# Replacements in a nanobody against a bacterial DUF433 domain-containing protein

The target was a DUF433 domain-containing protein from bacteria.

Target sequence: MSDQRLARITLEPGKCGGSPCIRGYRLRVSDILSLLGSGASLSEILEDYTFLEEEDIFAALEYAAVQLSHPVLIAA

Starting nanobody (VHH), numbered sequentially along the chain: EVQLVESGGGLVQPGGSLRLSCAASGFTFRFHWMSWVRQAPGKGLEWVATISLAGDYIDYVDSVQGRFTISRDNAKKSLYLQMNSLRAEDTAVYYCARDVGGEDDPLAGIDKRGQGTLVTVSS

The two are predicted to dock like this:
């Protein structure tokens, strides 16, 4: 399940500045998080982005959770 | 319904400047990446610039890099293009466009665009 879900996250050089995006579309994982953080519901997001599926939103959340599980390193 | 209304076009001399505006309505503007595209007389559409939801990612076609600046004001539901150092080859109808991307062709991601505003760069 998590491997299939995370396969929805694409990282392509030259697209979105190299940021993780949803299935090759110009919609970043960070964009999904920003929408949710600003109070958008799943249904509002899915209505506006008709190419999106509910699993895409969960994929963005799972990807971000994995990335944030790494320690924050302060470079000297 | 989705509406995008461009304004600010006109006649300008080479080396001059114009600021294009686009008023958006009928959709949640802050949810969408936006682009400017243009069409020169007798030519196909050309992608010009793209801006992300919050403006933290911006990209331009090489021919306008350093001369044009895309910006947005989500509170006013408006998109802008500041065009400096204009050249004759910039003459075109400029369209405000809603951009979802997702293909290798940057124009394939345009799902809505306005009626356009004409920019003529001529002596």
């Amino acid at each position: 399940m998590s491997d299939q879900r995370l396969a929805r996250i694409t990282l392509e050089p030259g697209k979105c500045g190299g940021s993780p995006c949803i299935r090759g579309y110009r919609l970043r994982v960070s964009d999904i998080l920003s929408l949710l953080g600003s109070g958008a519901s799943l249904s509002e997001i899915l209505e506006d982005y008709t190419f999106l599926e509910e699993e895409d939103i969960f994929a963005a959340l799972e990807y971000a959770a994995v990335q944030l599980s790494h320690p924050v390193l302060i470079a000297a | 319904e989705v509406q995008l209304v461009e304004s600010g076009g006109g006649l300008v001399q080479p080396g001059g400047s114009l600021r294009l505006s686009c008023a958006a309505s009928g959709f949640t503007f802050r949810f969408h990446w936006m682009s400017w595209v243009r069409q020169a007389p007798g030519k196909g559409l050309e992608w010009v610039a793209t801006i992300s939801l919050a403006g933290d990612y911006i990209d331009y076609v090489d021919s306008v890099q350093g001369r044009f600046t895309i910006s947005r004001d989500n509170a006013k539901k408006s998109l802008y293009l500041q065009m400096n150092s204009l050249r004759a080859e910039d003459t075109a109808v400029y369209y405000c466009a809603r951009d979802v991307g997702g293909e290798d062709d940057p124009l394939a991601g345009i799902d809505k665009r306005g009626q356009g505003t004409l920019v003529t760069v001529s002596s």

All structures and binding outcomes described here were predicted by computation, and none was measured in an experiment.

## Step 1: W33T

W33T, in CDR1, left computed binding about the same, so the starting design remained the running best. Trp33 had rested against the target's Arg26, Arg28 and Asp31 and hydrogen-bonded to Asp31, whereas threonine only grazed target Tyr49. New CDR3 contacts with the target's Tyr25 and Arg26 may have offset the loss of the ring.

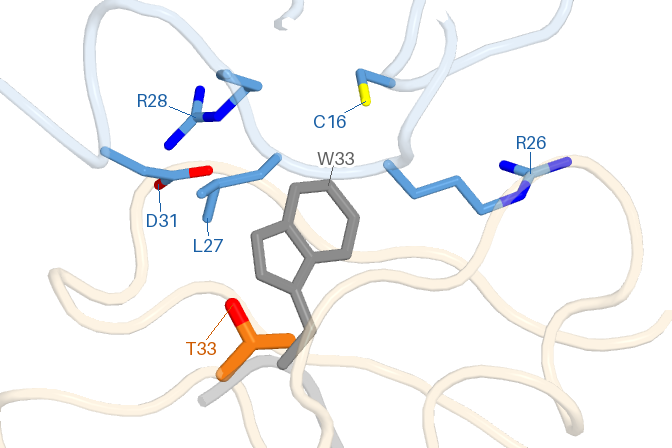
W33T, with the old side chain in gray, the new one in orange, and target residues including Arg26, Arg28 and Asp31 in blue. The close-ups each come from a single predicted structure, whose polar contacts are dashed; the text goes by what most predictions agree on, which may be fewer bonds.

## Step 2: F31E

Computed binding held steady with F31E, also in CDR1, and the replacement was not kept. Phe31 had lain against the target's Leu35, Ala40 and Asp48. Glutamate retained the Leu35 contact and a backbone hydrogen bond to target Tyr49, suggesting that the aromatic ring was dispensable.

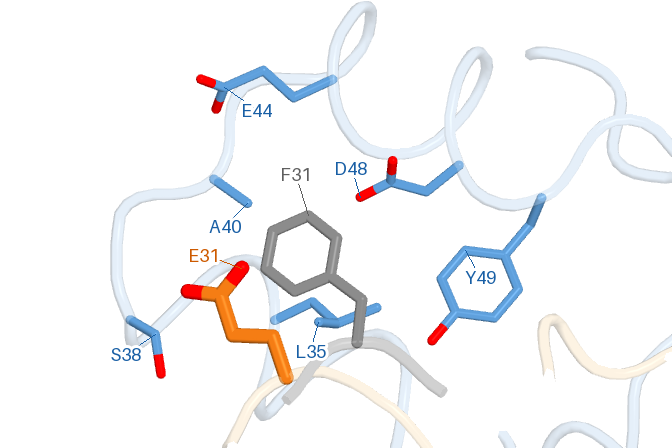
F31E beside target Leu35, Ala40, Glu44, Asp48 and Tyr49.

## Step 3: F31R/P106H

With F31R/P106H, computed binding went up sharply, and this variant became the running best. Arg31 kept the contacts with target Leu35, Ala40 and Tyr49, while its positive tip formed a salt bridge with target Glu44. In CDR3, His106 settled against target Arg26, where proline had made no lasting contact. The binder's Gly102 also gained a backbone hydrogen bond with Arg26, and its Glu103 met target Tyr25. The gain could not be assigned to either replacement alone.

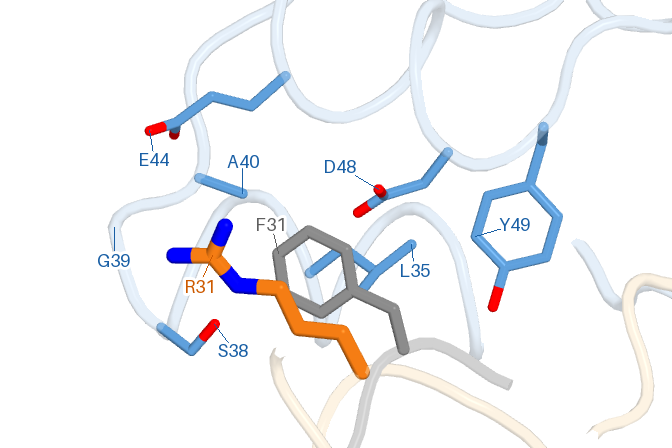
F31R among target Leu35, Ala40, Glu44 and Tyr49.

## Step 4: L53N/G101L

L53N/G101L sent computed binding far down and was set aside. In CDR2, Leu53 had fitted against Asp31 and Leu35 on a target helix, which the polar asparagine hardly reached. In CDR3, Leu101 pressed on the target's Arg26, Leu27 and Tyr49, where glycine had made only faint contact. The binder's Tyr57 also lost its hydrogen bond to the backbone of target Gly17.

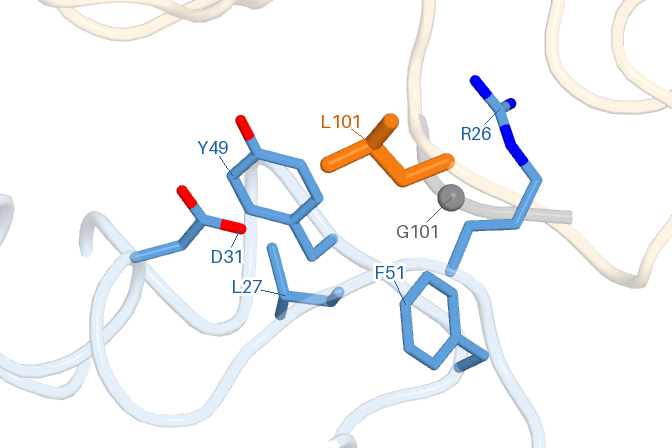
G101L, one of the paired replacements, with target Arg26, Leu27 and Tyr49.

## Step 5: G101L

On its own, G101L brought computed binding down, and it was dropped. Leucine again reached the target's Arg26, Leu27 and Tyr49, but the binder lost the Tyr57 hydrogen bond and the contacts made by Glu103 and His106. The added bulk probably disturbed the surrounding fit. Since this decline was milder than that of the pair, L53N appeared to have carried a cost of its own.

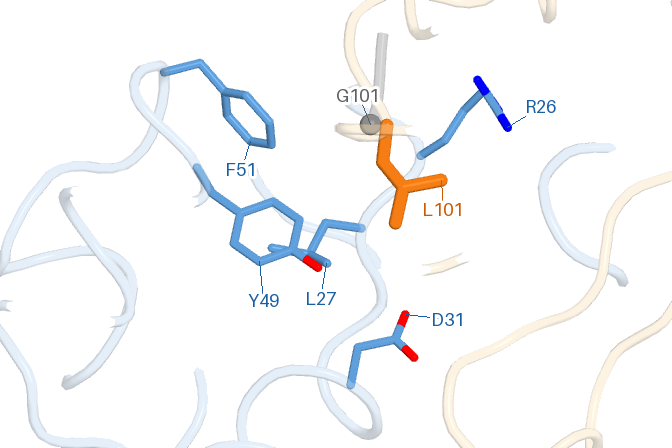
G101L near target Arg26, Leu27, Tyr49 and Phe51.

## Step 6: G102W

Computed binding fell steeply with G102W, in CDR3, leaving the running best unchanged. Tryptophan lay against the target's Tyr25 and Phe51, but glycine's backbone hydrogen bond with target Arg26 disappeared, as did the hydrogen bond from the binder's Tyr57. Glycine allows backbone angles that other residues resist, and the loop may have needed that freedom to pair with the target.

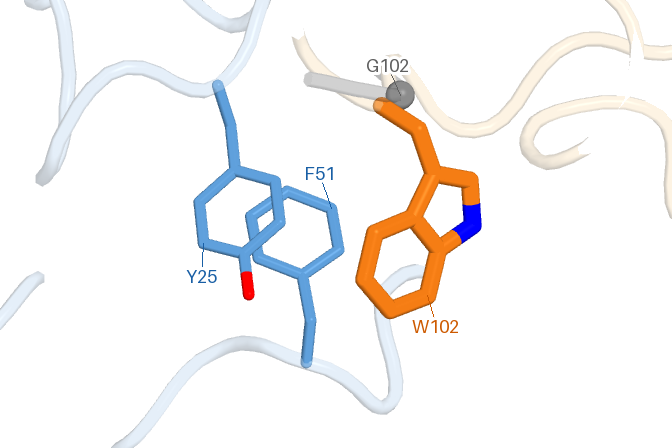
G102W with target Tyr25 and Phe51.

## Step 7: H32F

H32F, in CDR1, raised computed binding and joined F31R/P106H in the running best. His32 had contacted target Asp48, while phenylalanine engaged both Asp48 and Tyr49. The slightly larger, less polar ring was plausibly a better partner for the target's tyrosine.

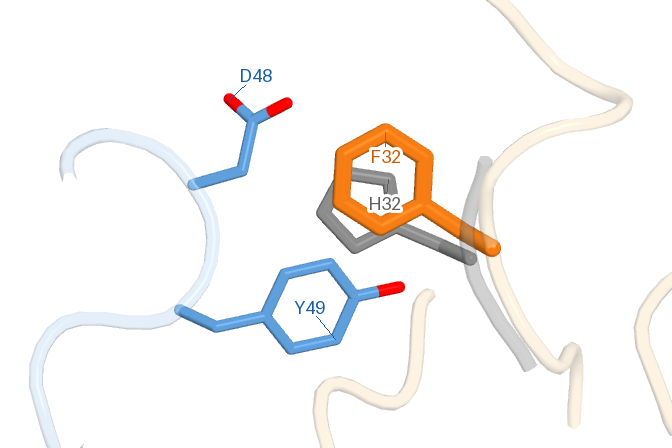
H32F next to target Asp48 and Tyr49.

## Step 8: R31L

After R31L, computed binding went down a long way, and arginine was retained. Arg31 had combined nonpolar contact at target Leu35 and Ala40 with a salt bridge to target Glu44, which leucine cannot form. The variant could not be placed reliably on the target, so the missing charge remained a likely explanation without direct structural support.

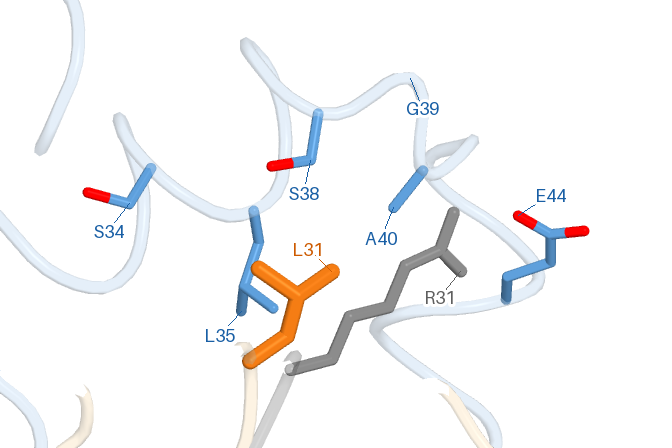
R31L with target Leu35, Ala40 and Glu44.

## Step 9: R31Y/S52N

R31Y/S52N lowered computed binding greatly and was not carried forward. Tyrosine removed the positive charge facing target Glu44, while Ser52, in CDR2, had only brushed target Arg28. No dependable bound arrangement emerged. Losing Arg31 could have been enough, as in the previous step, but the effect of S52N was not separated.

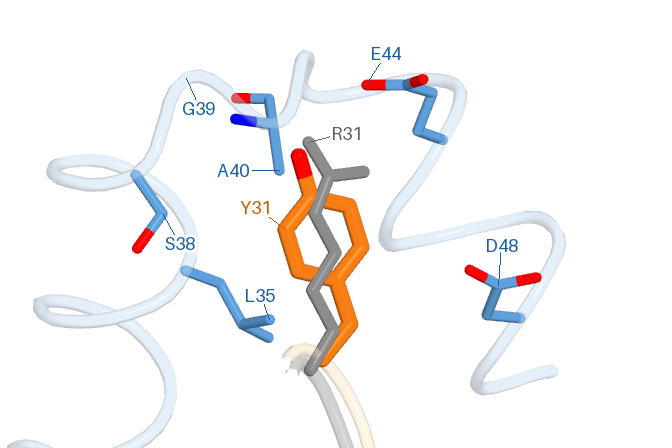
R31Y alongside target Leu35, Ala40, Glu44 and Asp48.

## Step 10: G102E

A large drop in computed binding followed G102E, so glycine stayed. Glutamate contacted the target's Tyr25 and Phe51, and the backbone hydrogen bond with target Arg26 shifted to the binder's Gly101. The binder's Asp104 gained a salt bridge with target Lys15 but approached the like charge of target Glu12, and its Tyr57 lost a hydrogen bond. The loop seemed to have rearranged unfavorably around the new side chain.

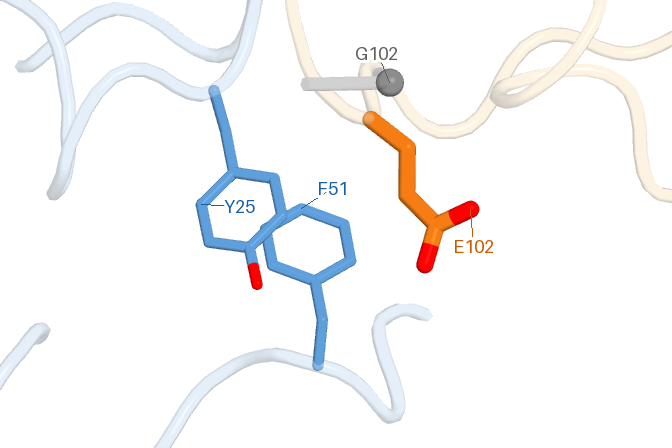
G102E beside target Tyr25 and Phe51.

## Step 11: W33A

Computed binding went up with W33A, which entered the running best. Trp33 had contacted the target's Cys16, Arg28 and Asp31, with a hydrogen bond to the last, whereas alanine scarcely reached target Tyr49. These contacts did not explain the gain. Removing bulk may have eased the fit, although threonine had brought no benefit in the starting design.

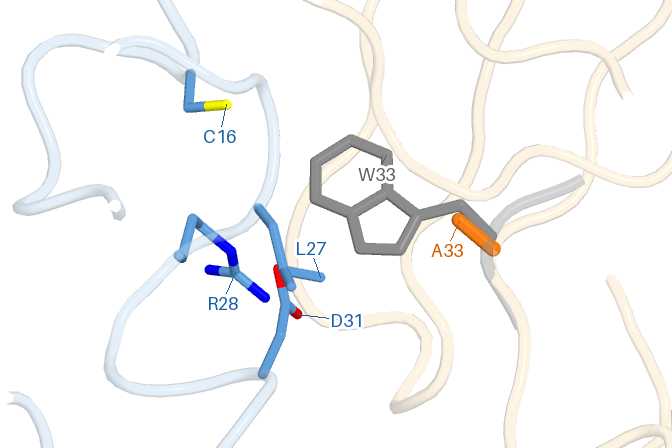
W33A with target Cys16, Leu27, Arg28 and Asp31.

## Step 12: G102V

G102V drove computed binding sharply down and was discarded. Valine touched the target's Tyr25 and Phe51, and the backbone bond with target Arg26 again moved to the binder's Gly101. The binder's Asp104 also lost a backbone hydrogen bond to Arg26. Even a modest side chain appeared to upset the loop.

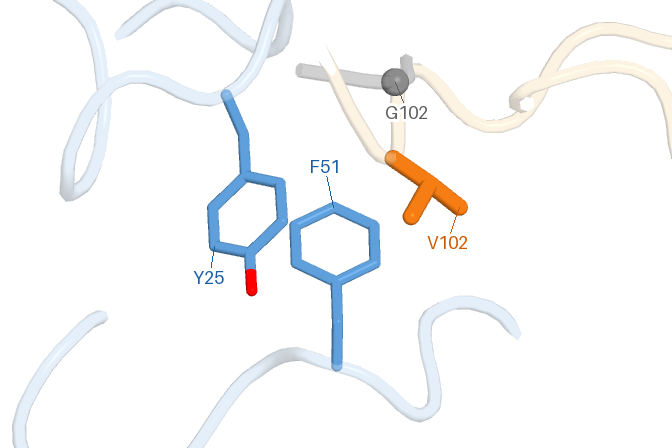
G102V near target Tyr25 and Phe51.

## Step 13: L53N/H106Q

With L53N/H106Q, computed binding went down, and the running best stood. Leu53 had covered the target's Asp31, Ser34 and Leu35, which asparagine merely skimmed. Gln106 maintained histidine's contact with target Arg26. The contacts thus pointed toward position 53, though a cost from H106Q could not be excluded.

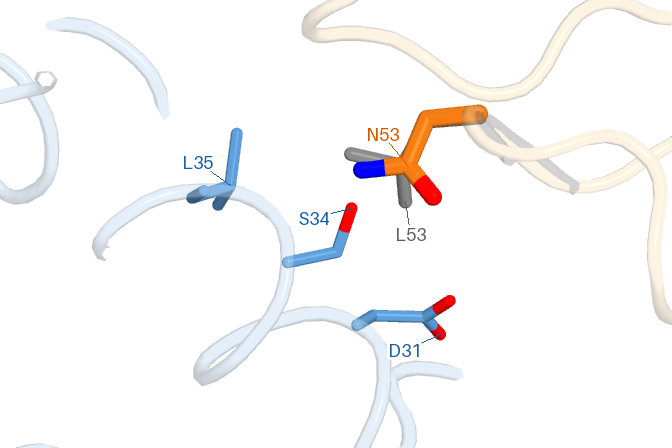
L53N with target Asp31, Ser34 and Leu35.

## Step 14: L53F

Computed binding declined with L53F, so leucine was kept. Phenylalanine still met the target's Asp31 and Leu35 but lost Ser34, and a new hydrogen bond from the binder's Arg31 to target Ser38 did not compensate. Branched leucine probably matched this helix surface better than a flat ring did.

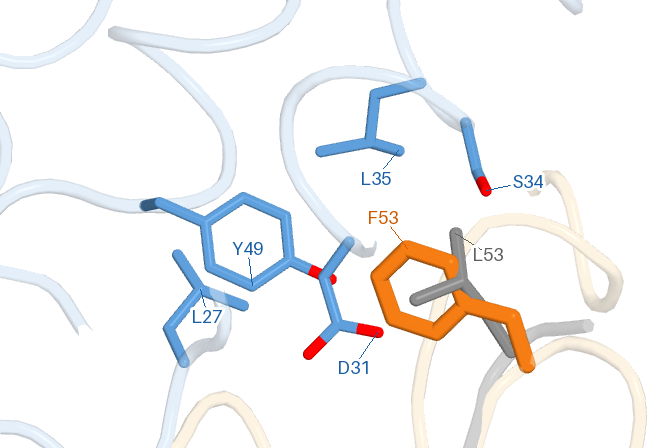
L53F among target Leu27, Asp31, Ser34, Leu35 and Tyr49.

## Step 15: Y57I

Y57I, in CDR2, took computed binding far down and was not adopted. Tyr57 had lain across the target's Cys16, Gly17 and Arg28 and hydrogen-bonded to the Gly17 backbone. Isoleucine kept only the Arg28 contact, presumably because it lacked both the reach of the ring and its hydroxyl group.

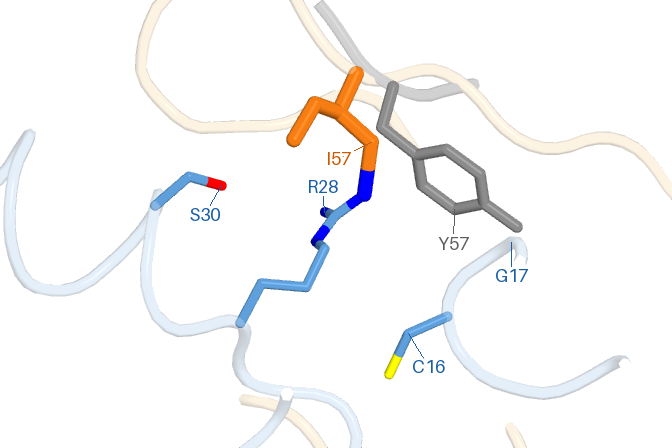
Y57I beside target Cys16, Gly17 and Arg28.

## Step 16: F32V

F32V reduced computed binding, and phenylalanine remained in place. Phe32 had rested on the target's Asp48 and Tyr49, while valine made only glancing contact with Tyr49. Together with H32F, this suggested that the position needed size as well as nonpolar character.

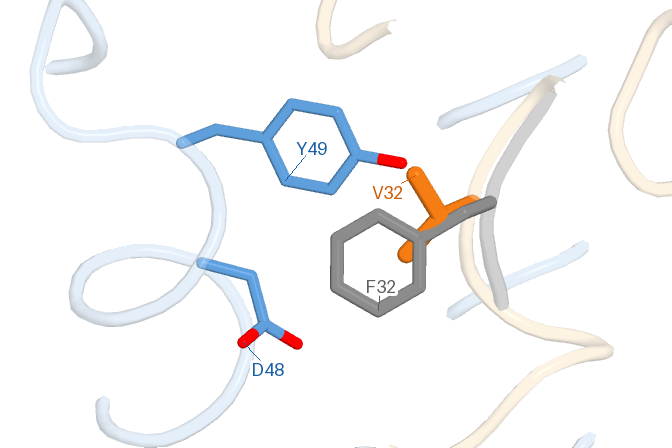
F32V with target Asp48 and Tyr49.

## Step 17: G102E

When G102E was made in the running best that now carried Ala33, computed binding again fell heavily, and the variant was set aside. Glutamate leaned on target Phe51, and the backbone bond with target Arg26 passed from binder position 102 to Gly101. Added contacts from the binder's Val100 and His106 did not make up the difference.

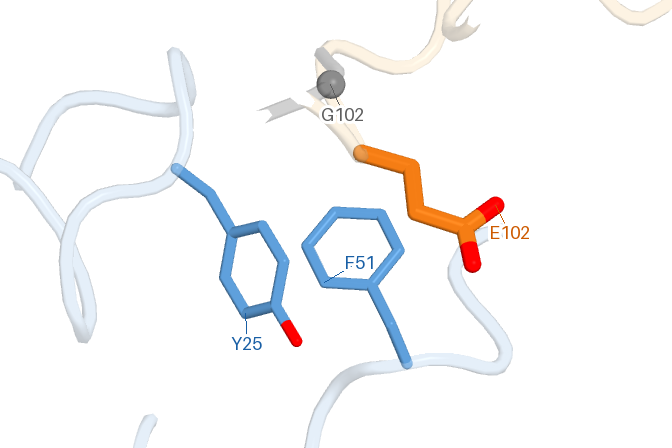
G102E alongside target Tyr25 and Phe51.

## Step 18: D104Y

Computed binding was essentially unchanged by D104Y, in CDR3, and the running best stayed as it was. Asp104 had formed a salt bridge with target Lys15 and a backbone hydrogen bond to target Arg26, whereas tyrosine found no stable partner. Either those bonds contributed little, or a new hydrogen bond from the binder's Arg30 to target Ser38 balanced their loss.

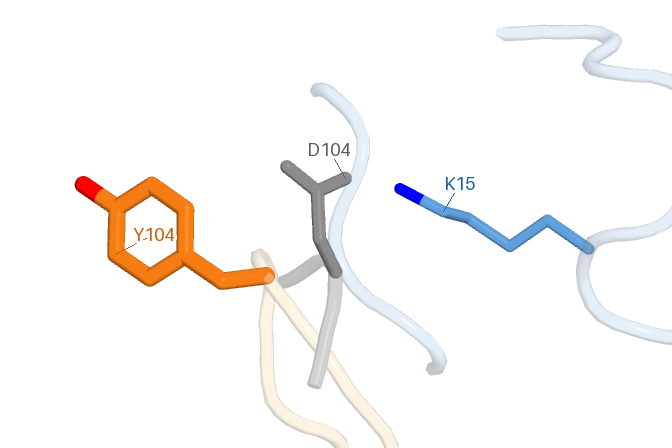
D104Y with target Lys15.

## The final design: F31R/H32F/W33A/P106H

The best design overall carried F31R/H32F/W33A/P106H, from steps 3, 7 and 11. Its computed binding was far above that of the starting nanobody, and its interface was predicted with confidence.

Final sequence: EVQLVESGGGLVQPGGSLRLSCAASGFTFRRFAMSWVRQAPGKGLEWVATISLAGDYIDYVDSVQGRFTISRDNAKKSLYLQMNSLRAEDTAVYYCARDVGGEDDHLAGIDKRGQGTLVTVSS

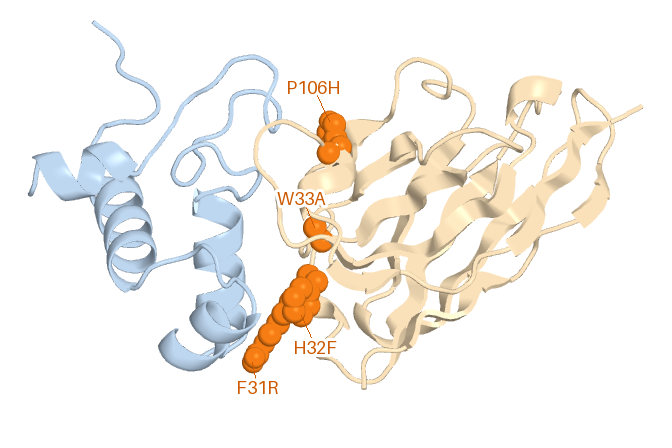
The whole final complex, with the target in pale blue, the binder in pale orange, and the side chains of F31R/H32F/W33A/P106H as orange spheres.

## What the predictions favored against this target

In the binder's CDR1, the predictions favored arginine at 31, whose long chain lay on target Leu35 and Ala40 while its charge reached Glu44. Position 32 did best with phenylalanine against target Asp48 and Tyr49. At 33, a small alanine outperformed tryptophan despite making less contact.

In CDR2, they favored leucine at 53 against the target helix bearing Asp31, Ser34 and Leu35, and tyrosine at 57, with a ring and a hydroxyl for the target loop at Cys16 and Gly17. In CDR3, they favored glycine at 101 and especially at 102, whose backbone paired with that of target Arg26. The binder's His106 rested on the same arginine, although its contribution was never isolated, and the salt bridge from its Asp104 appeared dispensable.

The changes to avoid, by these predictions, were giving up the binder's Arg31 or Tyr57, shrinking Phe32, and exchanging Leu53 for a polar or aromatic residue. Side chains at the two CDR3 glycines were also costly: every one tried made new contacts with the target, yet computed binding went down each time.